# Binding a charged, partly oily surface on an insect acylphosphatase

Exposed aromatic rings share this site with lysines and arginines. A binder has to cover nonpolar surface while accommodating charged groups that are costly to take out of water. The target is an acylphosphatase from Hexapoda, and the binder is a helical protein of 92 residues.

Target sequence: MSSSSSSEEGLVRVDFKVFGRVQGVFFRKFTQKEGRTLGLRGYCRNTSEGTVAGVLEGPIAKVEQMKGWLQTVGSPQSRIDRAEFSLATPIPDYSFKGLFGIERTL

Starting binder: SEEEREERERERIRREYQAEYERARREAAEDPEALARKPSPNPVASFIARFVATPALLAREEEGDPEEDAKEAEEAEETFWEQLLDFIRANQ

This is the structural model for those sequences.
Amino acid sequence: MSSSSSSEEGLVRVDFKVFGRVQGVFFRKFTQKEGRTLGLRGYCRNTSEGTVAGVLEGPIAKVEQMKGWLQTVGSPQSRIDRAEFSLATPIPDYSFKGLFGIERTL
Amino acid sequence: SEEEREERERERIRREYQAEYERARREAAEDPEALARKPSPNPVASFIARFVATPALLAREEEGDPEEDAKEAEEAEETFWEQLLDFIRANQ
Repeated sequence: MSSSSSSEEGLVRVDFKVFGRVQGVFFRKFTQKEGRTLGLRGYCRNTSEGTVAGVLEGPIAKVEQMKGWLQTVGSPQSRIDRAEFSLATPIPDYSFKGLFGIERTL
Repeated sequence: SEEEREERERERIRREYQAEYERARREAAEDPEALARKPSPNPVASFIARFVATPALLAREEEGDPEEDAKEAEEAEETFWEQLLDFIRANQ
């Protein structure tokens, strides 16, 4: 079998939104750290409705690991009530050039 | 109104715990790792200690972004009393 890098596992994109006590508890910072550790790209931000939302891009295995983290772990002071995820969509290449980041609240 | 009642309760909790919160902040400024490891005598003390130690520990990380960390700490402080009130209700 070929051992080509990203082409063998393929990249996917997933949009997410996390509900609970997730603002004011450094959830975005810990999400950024975990996303970077897993080698994912994308971002997260606070929303006006009190959630954290964002995008995950990367190999499906790493994206699935990150989804598990967003559903059950989070930051030390957070309380995660639930997380919503879009269907994973294959992408030909990353939409983001840099490491996983935090976008400003709008 | 319910919002006025909630604000009065937050003010009561703030008056009751302000001194402990300020003391924990001073301890975190000196040695946040020691504060985070310190055994707490009760759940409220534990909540306060973890809340104040987290931003100080993040500020010590080489990968950190001091401006973003400071902004999150400000947002956290603005909601601290709401979070403490919710924690007390859930644990009493």

All structures and binding outcomes here are computed predictions, not measurements. Each design makes substitutions in the template, meaning the best binder so far, and is compared with it. Substitutions always refer to the binder.

## Design 1: E62G

Binder E62 sits in a loop and has no lasting contact with the target. What happens when it becomes glycine?

Predicted affinity is essentially unchanged, and the template stays. G62 makes no lasting contact either, although binder F51 now rests against target Q77. This glutamate seems to contribute little.

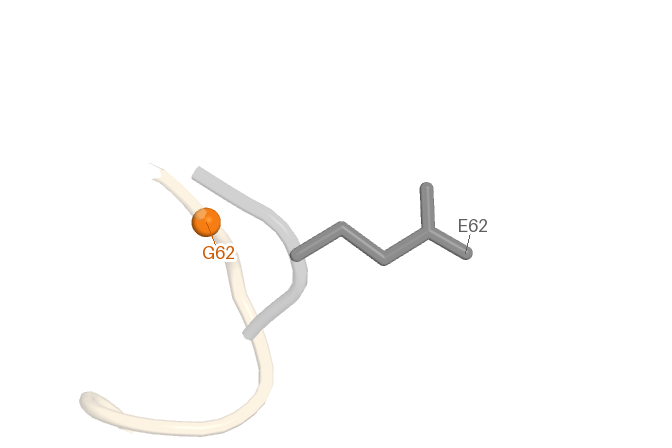
E62G, with no target residue near enough to draw; close-ups show old side chains in gray, new ones in orange and target residues in blue. Each close-up shows one of several predicted models, with close polar atoms joined by dashes; some don't hold up in repeat predictions, and the text doesn't count them.

## Design 2: D65N + E72R

Loop residue D65 grazes target K29. E72, in helix 4, lies against target F26, hydrogen-bonds to its backbone and forms a salt bridge with target R28. How does D65N + E72R fare?

The modelled interaction gets weaker, and the binder cannot be placed reliably. Removing acids and adding an arginine beside target R28 and K29 plausibly causes repulsion, though the substitutions cannot be judged separately.

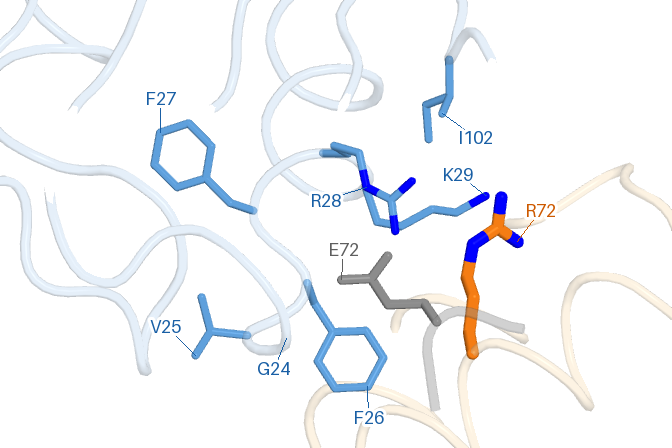
E72R beside target F26, R28 and K29.

## Design 3: F51M + E72I

F51, in helix 3, only brushes target G24 and Q77, while E72 has its contacts with target F26 and R28. What does F51M + E72I do?

Predicted affinity rises sharply, and this becomes the template. M51 fits against target V25, F26 and Q77, and I72 against F26 and K29. Binder E68 gains a hydrogen bond to target Q32 and contact with I102, while binder Q83 moves its backbone hydrogen bond from target G24 to Q23. Better nonpolar coverage around F26 apparently outweighs the lost polar bonds, but neither substitution can claim the gain alone.

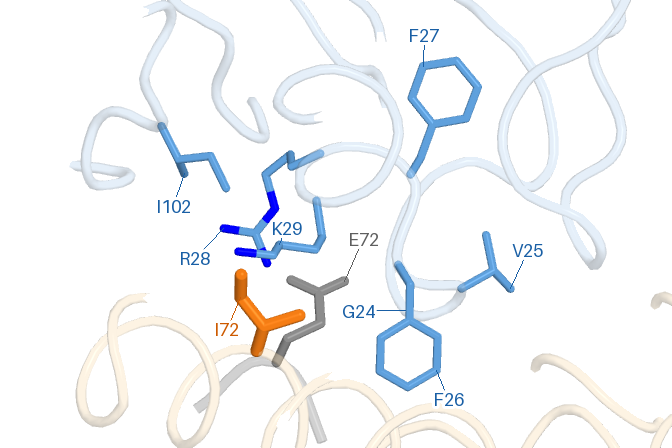
E72I among target F26, R28, K29 and I102.

## Design 4: M51I + E68L

M51 contacts target V25, F26 and Q77. E68, in helix 4, hydrogen-bonds to target Q32 and touches I102. Where does M51I + E68L lead?

This design is expected to be a much weaker binder. I51 reaches only Q77, and L68 keeps I102 but cannot bond to Q32. Binder F47 and R50 also leave target Q77. Methionine's unbranched reach, the glutamate's hydrogen bond, or both may matter.

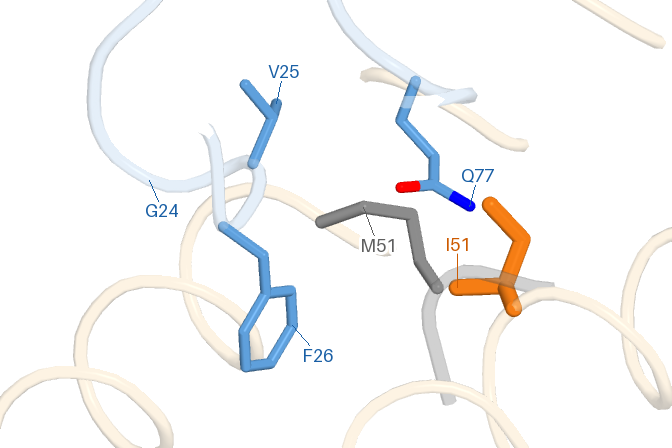
M51I near target G24, V25, F26 and Q77.

## Design 5: D86L + F87I

In helix 4, D86 forms salt bridges with target R21 and R79, and both it and F87 lie against R21. What follows from D86L + F87I?

Predicted affinity falls. I87 still meets R21, but L86 holds no lasting contact, and binder Q83 leaves target V25. The lost charge pairing is a likely cause, though the ring at 87 disappears too.

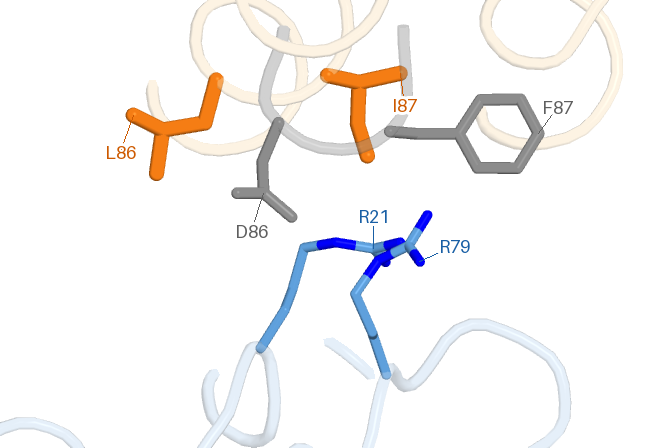
D86L + F87I beside target R21 and R79.

## Design 6: L58A

L58, in helix 3, rests on target F26 and K29. What is the effect of alanine here?

The modelled interaction gets much weaker, with no dependable binding arrangement. This lone substitution shows that the leucine matters, probably because a methyl group cannot cover the ring and the lysine's hydrocarbon stem.

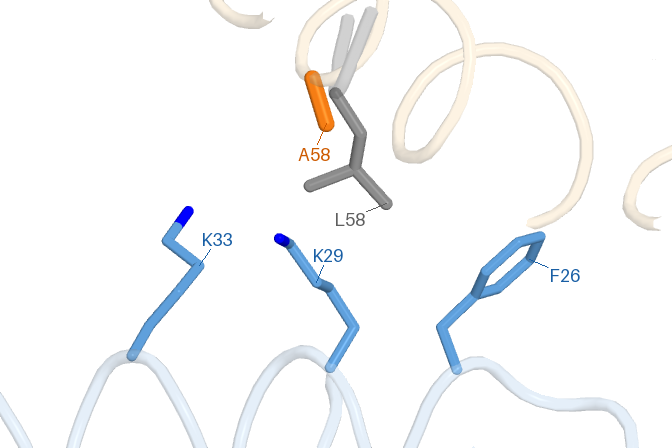
L58A overlaid on the template's pose, with target F26, K29 and K33.

## Design 7: Y21L

Binder Y21 lies in helix 1, without any persistent target contact. Does Y21L make a difference?

Predicted affinity rises, and the substitution is carried forward. L21 also stays off the target, and binder L58 even loses contact with target F26. The contacts do not explain the gain; an effect on the binder's own fold is possible.

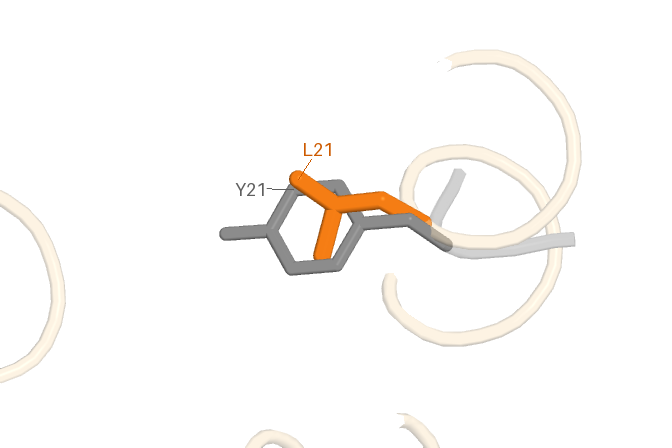
Y21L, with no target residue within drawing range.

## Design 8: E61D + A73G

Loop residue E61 forms a salt bridge with target K33, and A73 in helix 4 skims target F26. How does E61D + A73G compare?

It is expected to be a weaker binder. D61 keeps the bridge and G73 still skims F26, while binder L58 regains F26 and binder E68 pairs with target K29. These contacts offer no clear explanation, although glycine may destabilize the helix.

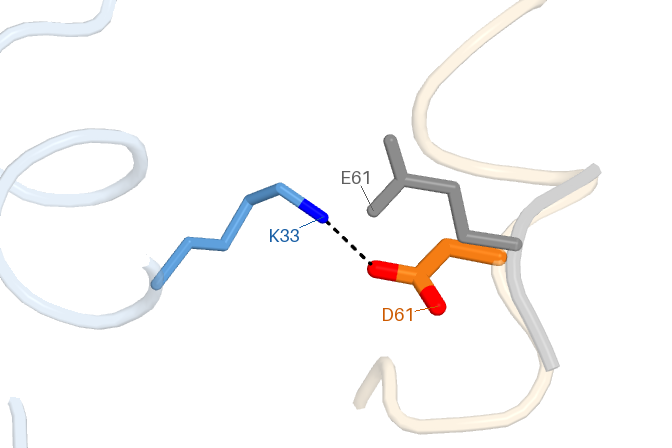
E61D next to target K33.

## Design 9: E68D + F87K

E68 engages target Q32 and I102, and F87 leans on target R21. What comes of E68D + F87K?

Predicted affinity drops steeply. The shorter D68 trades its partners for a salt bridge with target R104, and K87 merely grazes target Q77. Binder M51 and Q83 both leave target V25. Keeping the charge at 68 may not make up for lost reach, and lysine is probably unwelcome near R21.

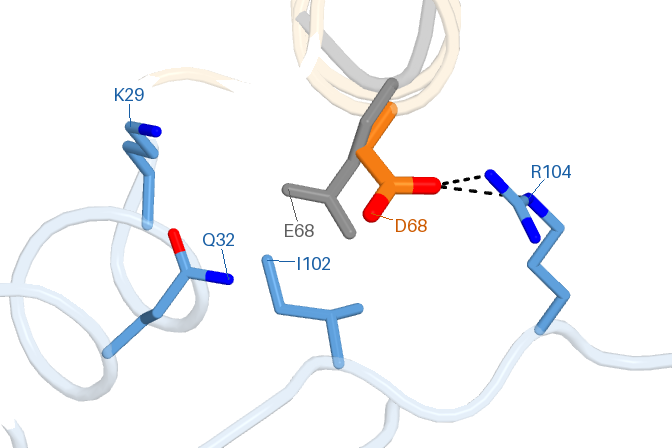
E68D among target K29, Q32, I102 and R104.

## Design 10: D69N + F87W

D69, in helix 4, lies against target K29 and forms a salt bridge with it, while F87 contacts target R21. What does D69N + F87W bring?

The modelled interaction weakens greatly, and the binder's position becomes uncertain. Asparagine lacks the charge that pairs with K29, and tryptophan may crowd R21. Either could be responsible.

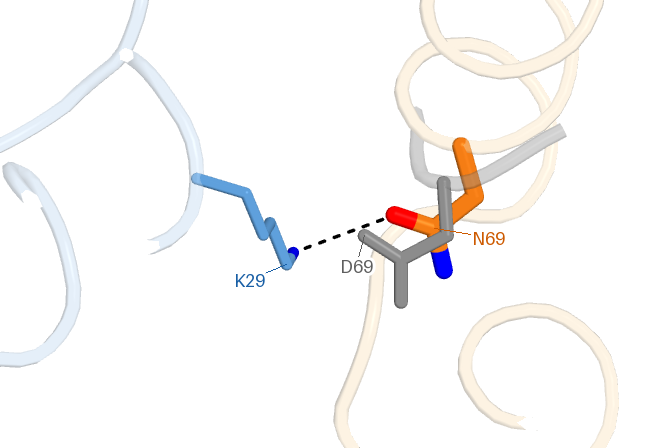
D69N beside target K29.

## Design 11: L58A

In the template carrying Y21L, L58 contacts target K29 but no longer F26. How does L58A fare in this setting?

Again, predicted affinity falls a long way. The binder shifts, with A58 meeting target F30. Binder M51 leaves target V25 and F26, and binder E68 loses its bond to target Q32. New salt bridges to target R28, R36 and R104 do not compensate, suggesting that leucine helps seat the whole interface.

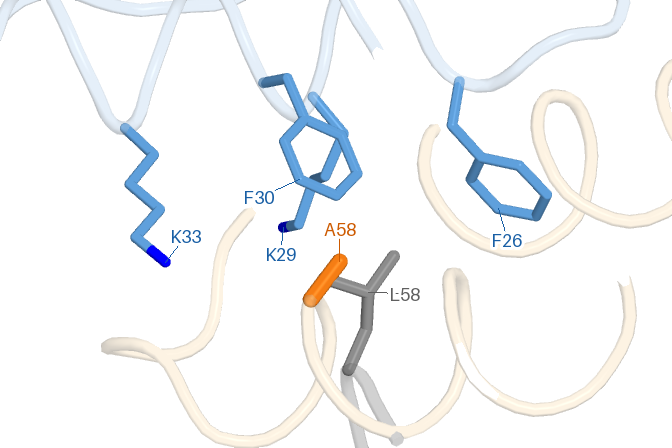
L58A with target F26, K29, F30 and K33.

## Design 12: D69P + I72M

D69 pairs with target K29, and I72 covers target F26 and K29. What results from D69P + I72M?

A far weaker binder is expected, and no reliable pose emerges. Proline removes the charge and probably distorts helix 4, so this says little about methionine at 72.

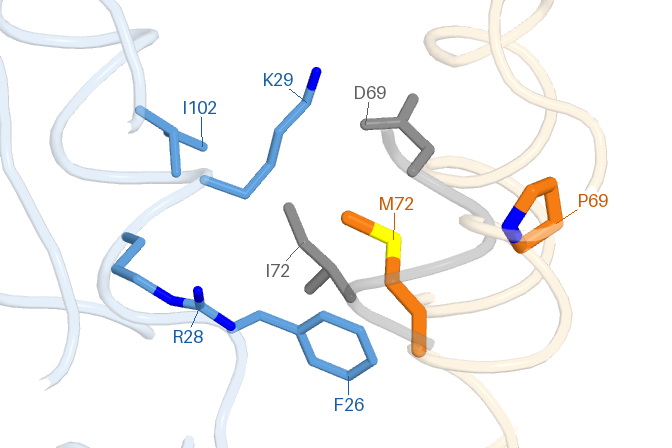
D69P + I72M near target F26, R28, K29 and I102.

## Design 13: P55A + I72L

P55, in helix 3, touches target F26, and I72 touches F26 and K29. What does P55A + I72L change?

The modelled interaction gets stronger, making this the template. Both new residues keep their predecessors' partners, and binder L58 returns to F26 as M51 leaves it. Alanine and leucine suit helices better than proline and isoleucine, which may improve the fit, but their separate contributions are unknown.

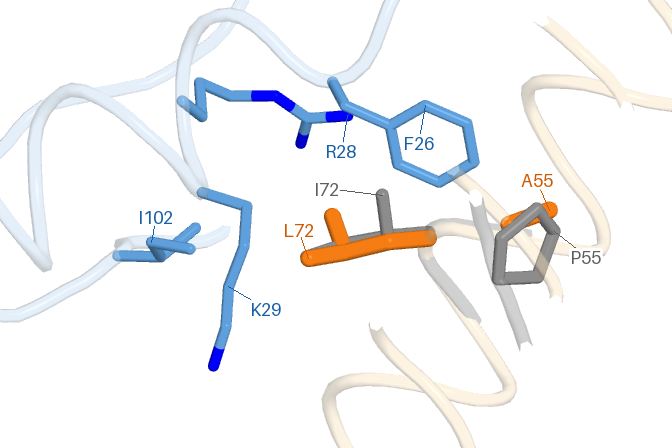
P55A + I72L around target F26, R28, K29 and I102.

## Design 14: D86Y

D86 makes salt bridges with target R21 and R79. How does tyrosine perform in its place?

Predicted affinity falls markedly. Y86 lies against target G20 and R21 but forms no salt bridge, and binder Q83 leaves target V25. Together with the earlier leucine, this isolated substitution suggests that the arginines call for negative charge more than bulk.

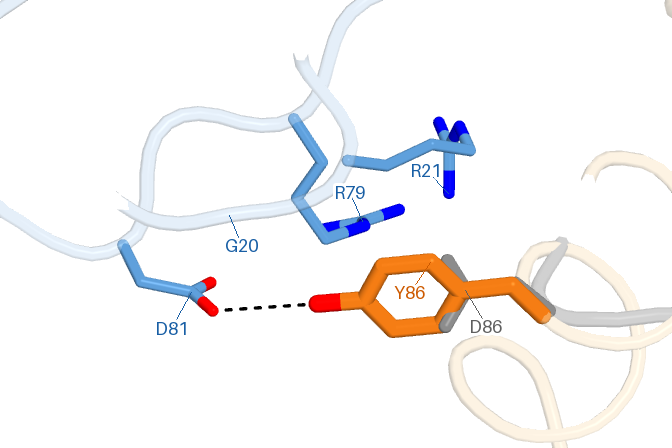
D86Y beside target G20, R21, R79 and D81.

## Design 15: E68H + A76N

E68 meets target Q32 and I102, while A76 in helix 4 sits against target F26. What is the effect of E68H + A76N?

The modelled interaction is much weaker, with no trustworthy placement. Histidine may not reproduce glutamate's hydrogen bond, and asparagine puts a larger, polar group against the ring. The blame cannot be divided.

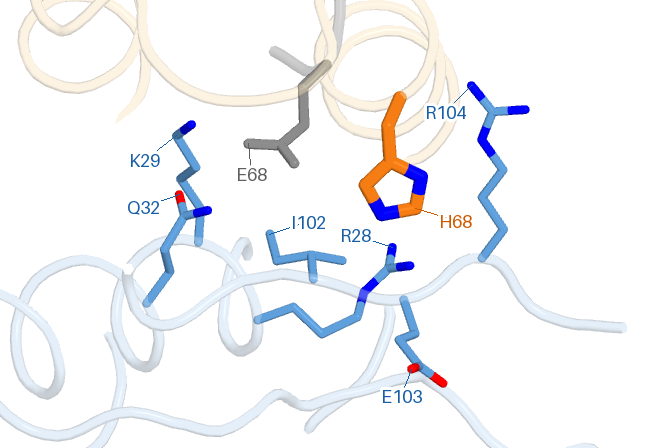
E68H among target K29, Q32, I102 and R104.

## Design 16: T54A + A76K

T54, in helix 3, contacts target F26 and F30 and hydrogen-bonds to target Q77. A76 also touches F26. How does T54A + A76K turn out?

Predicted affinity plunges, and the pose is unresolved. Alanine lacks threonine's hydroxyl, while lysine brings bulk and positive charge to an already basic site. Both are plausible causes.

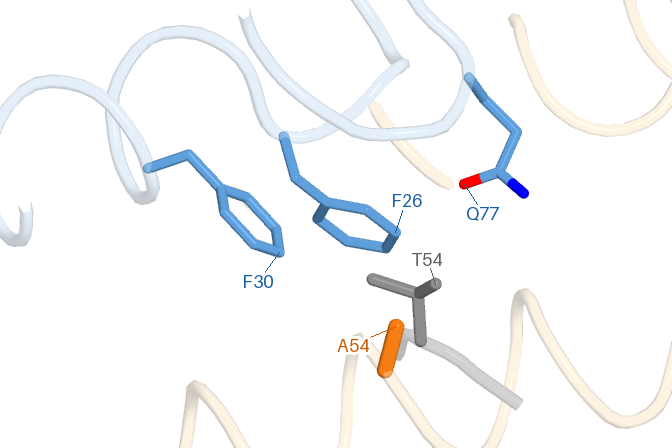
T54A near target F26, F30 and Q77.

## Design 17: R50Q + A76G

R50, in helix 3, makes glancing contact with target Q77, and A76 rests on target F26. What happens with R50Q + A76G?

This is expected to be a much weaker binder. Q50 settles against Q77, but G76 only brushes target G24. Binder L72 also loses F26, although M51 regains it. Alanine's methyl group may support both the packing and the helix, but the change at 50 could contribute.

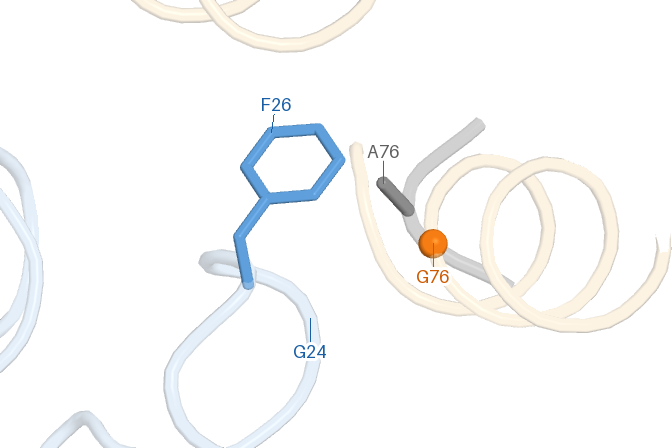
A76G beside target G24 and F26.

## Design 18: F47Q + L58R

In helix 3, F47 lies against target Q77, and L58 against target F26, K29 and F30. What does F47Q + L58R do?

The modelled interaction weakens severely, leaving no credible pose. Arginine likely suits the aromatic patch poorly and repels target K29 and K33, though losing the ring at 47 may also hurt.

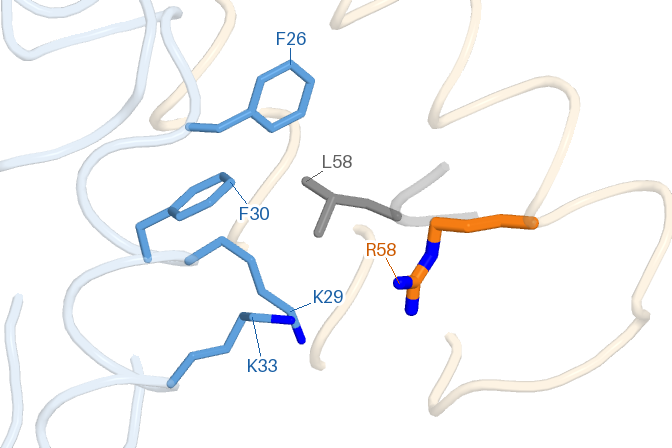
L58R overlaid on the template's pose, with target F26, K29, F30 and K33.

## What this target wants

Design 13 is the best overall, differing from the start by Y21L + F51M + P55A + E72L. Its interface is modelled with confidence, and its predicted affinity is far higher than the starting binder's.

Final binder: SEEEREERERERIRREYQAELERARREAAEDPEALARKPSPNPVASFIARMVATAALLAREEEGDPEEDAKLAEEAEETFWEQLLDFIRANQ

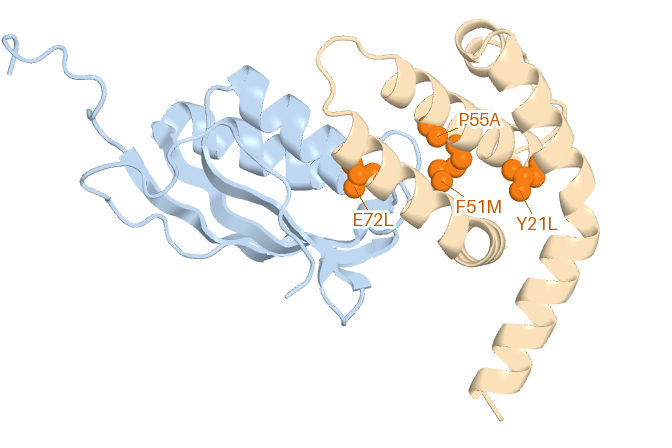
The final complex, with the target pale blue, the binder pale orange and side chains that differ from the start shown as orange spheres.

The predictions favor a close, largely nonpolar fit around target F26, supplied by binder T54, A55, L58, L72 and A76. Leucine at 58 has the most direct support. Methionine at 51 covers target V25 and Q77, with binder F47 and the T54 hydroxyl also meeting Q77. Leucine at binder position 21 helps for reasons the contacts leave open.

Around that center, the favored binder offers acids to the target's basic residues: D86 to R21 and R79, D69 to K29, E61 to K33 and E75 to R28. Only D86 is tested alone, and E75 is untested. Binder E68 reaches target Q32 and I102, while binder Q83 and F87 lie along target R21.

The predictions argue against shrinking L58 or replacing D86 with an uncharged residue. More tentatively, since the evidence comes from paired substitutions, they discourage added positive charge at the interface, replacing E68 or A76, and putting glycine or proline in helix 4.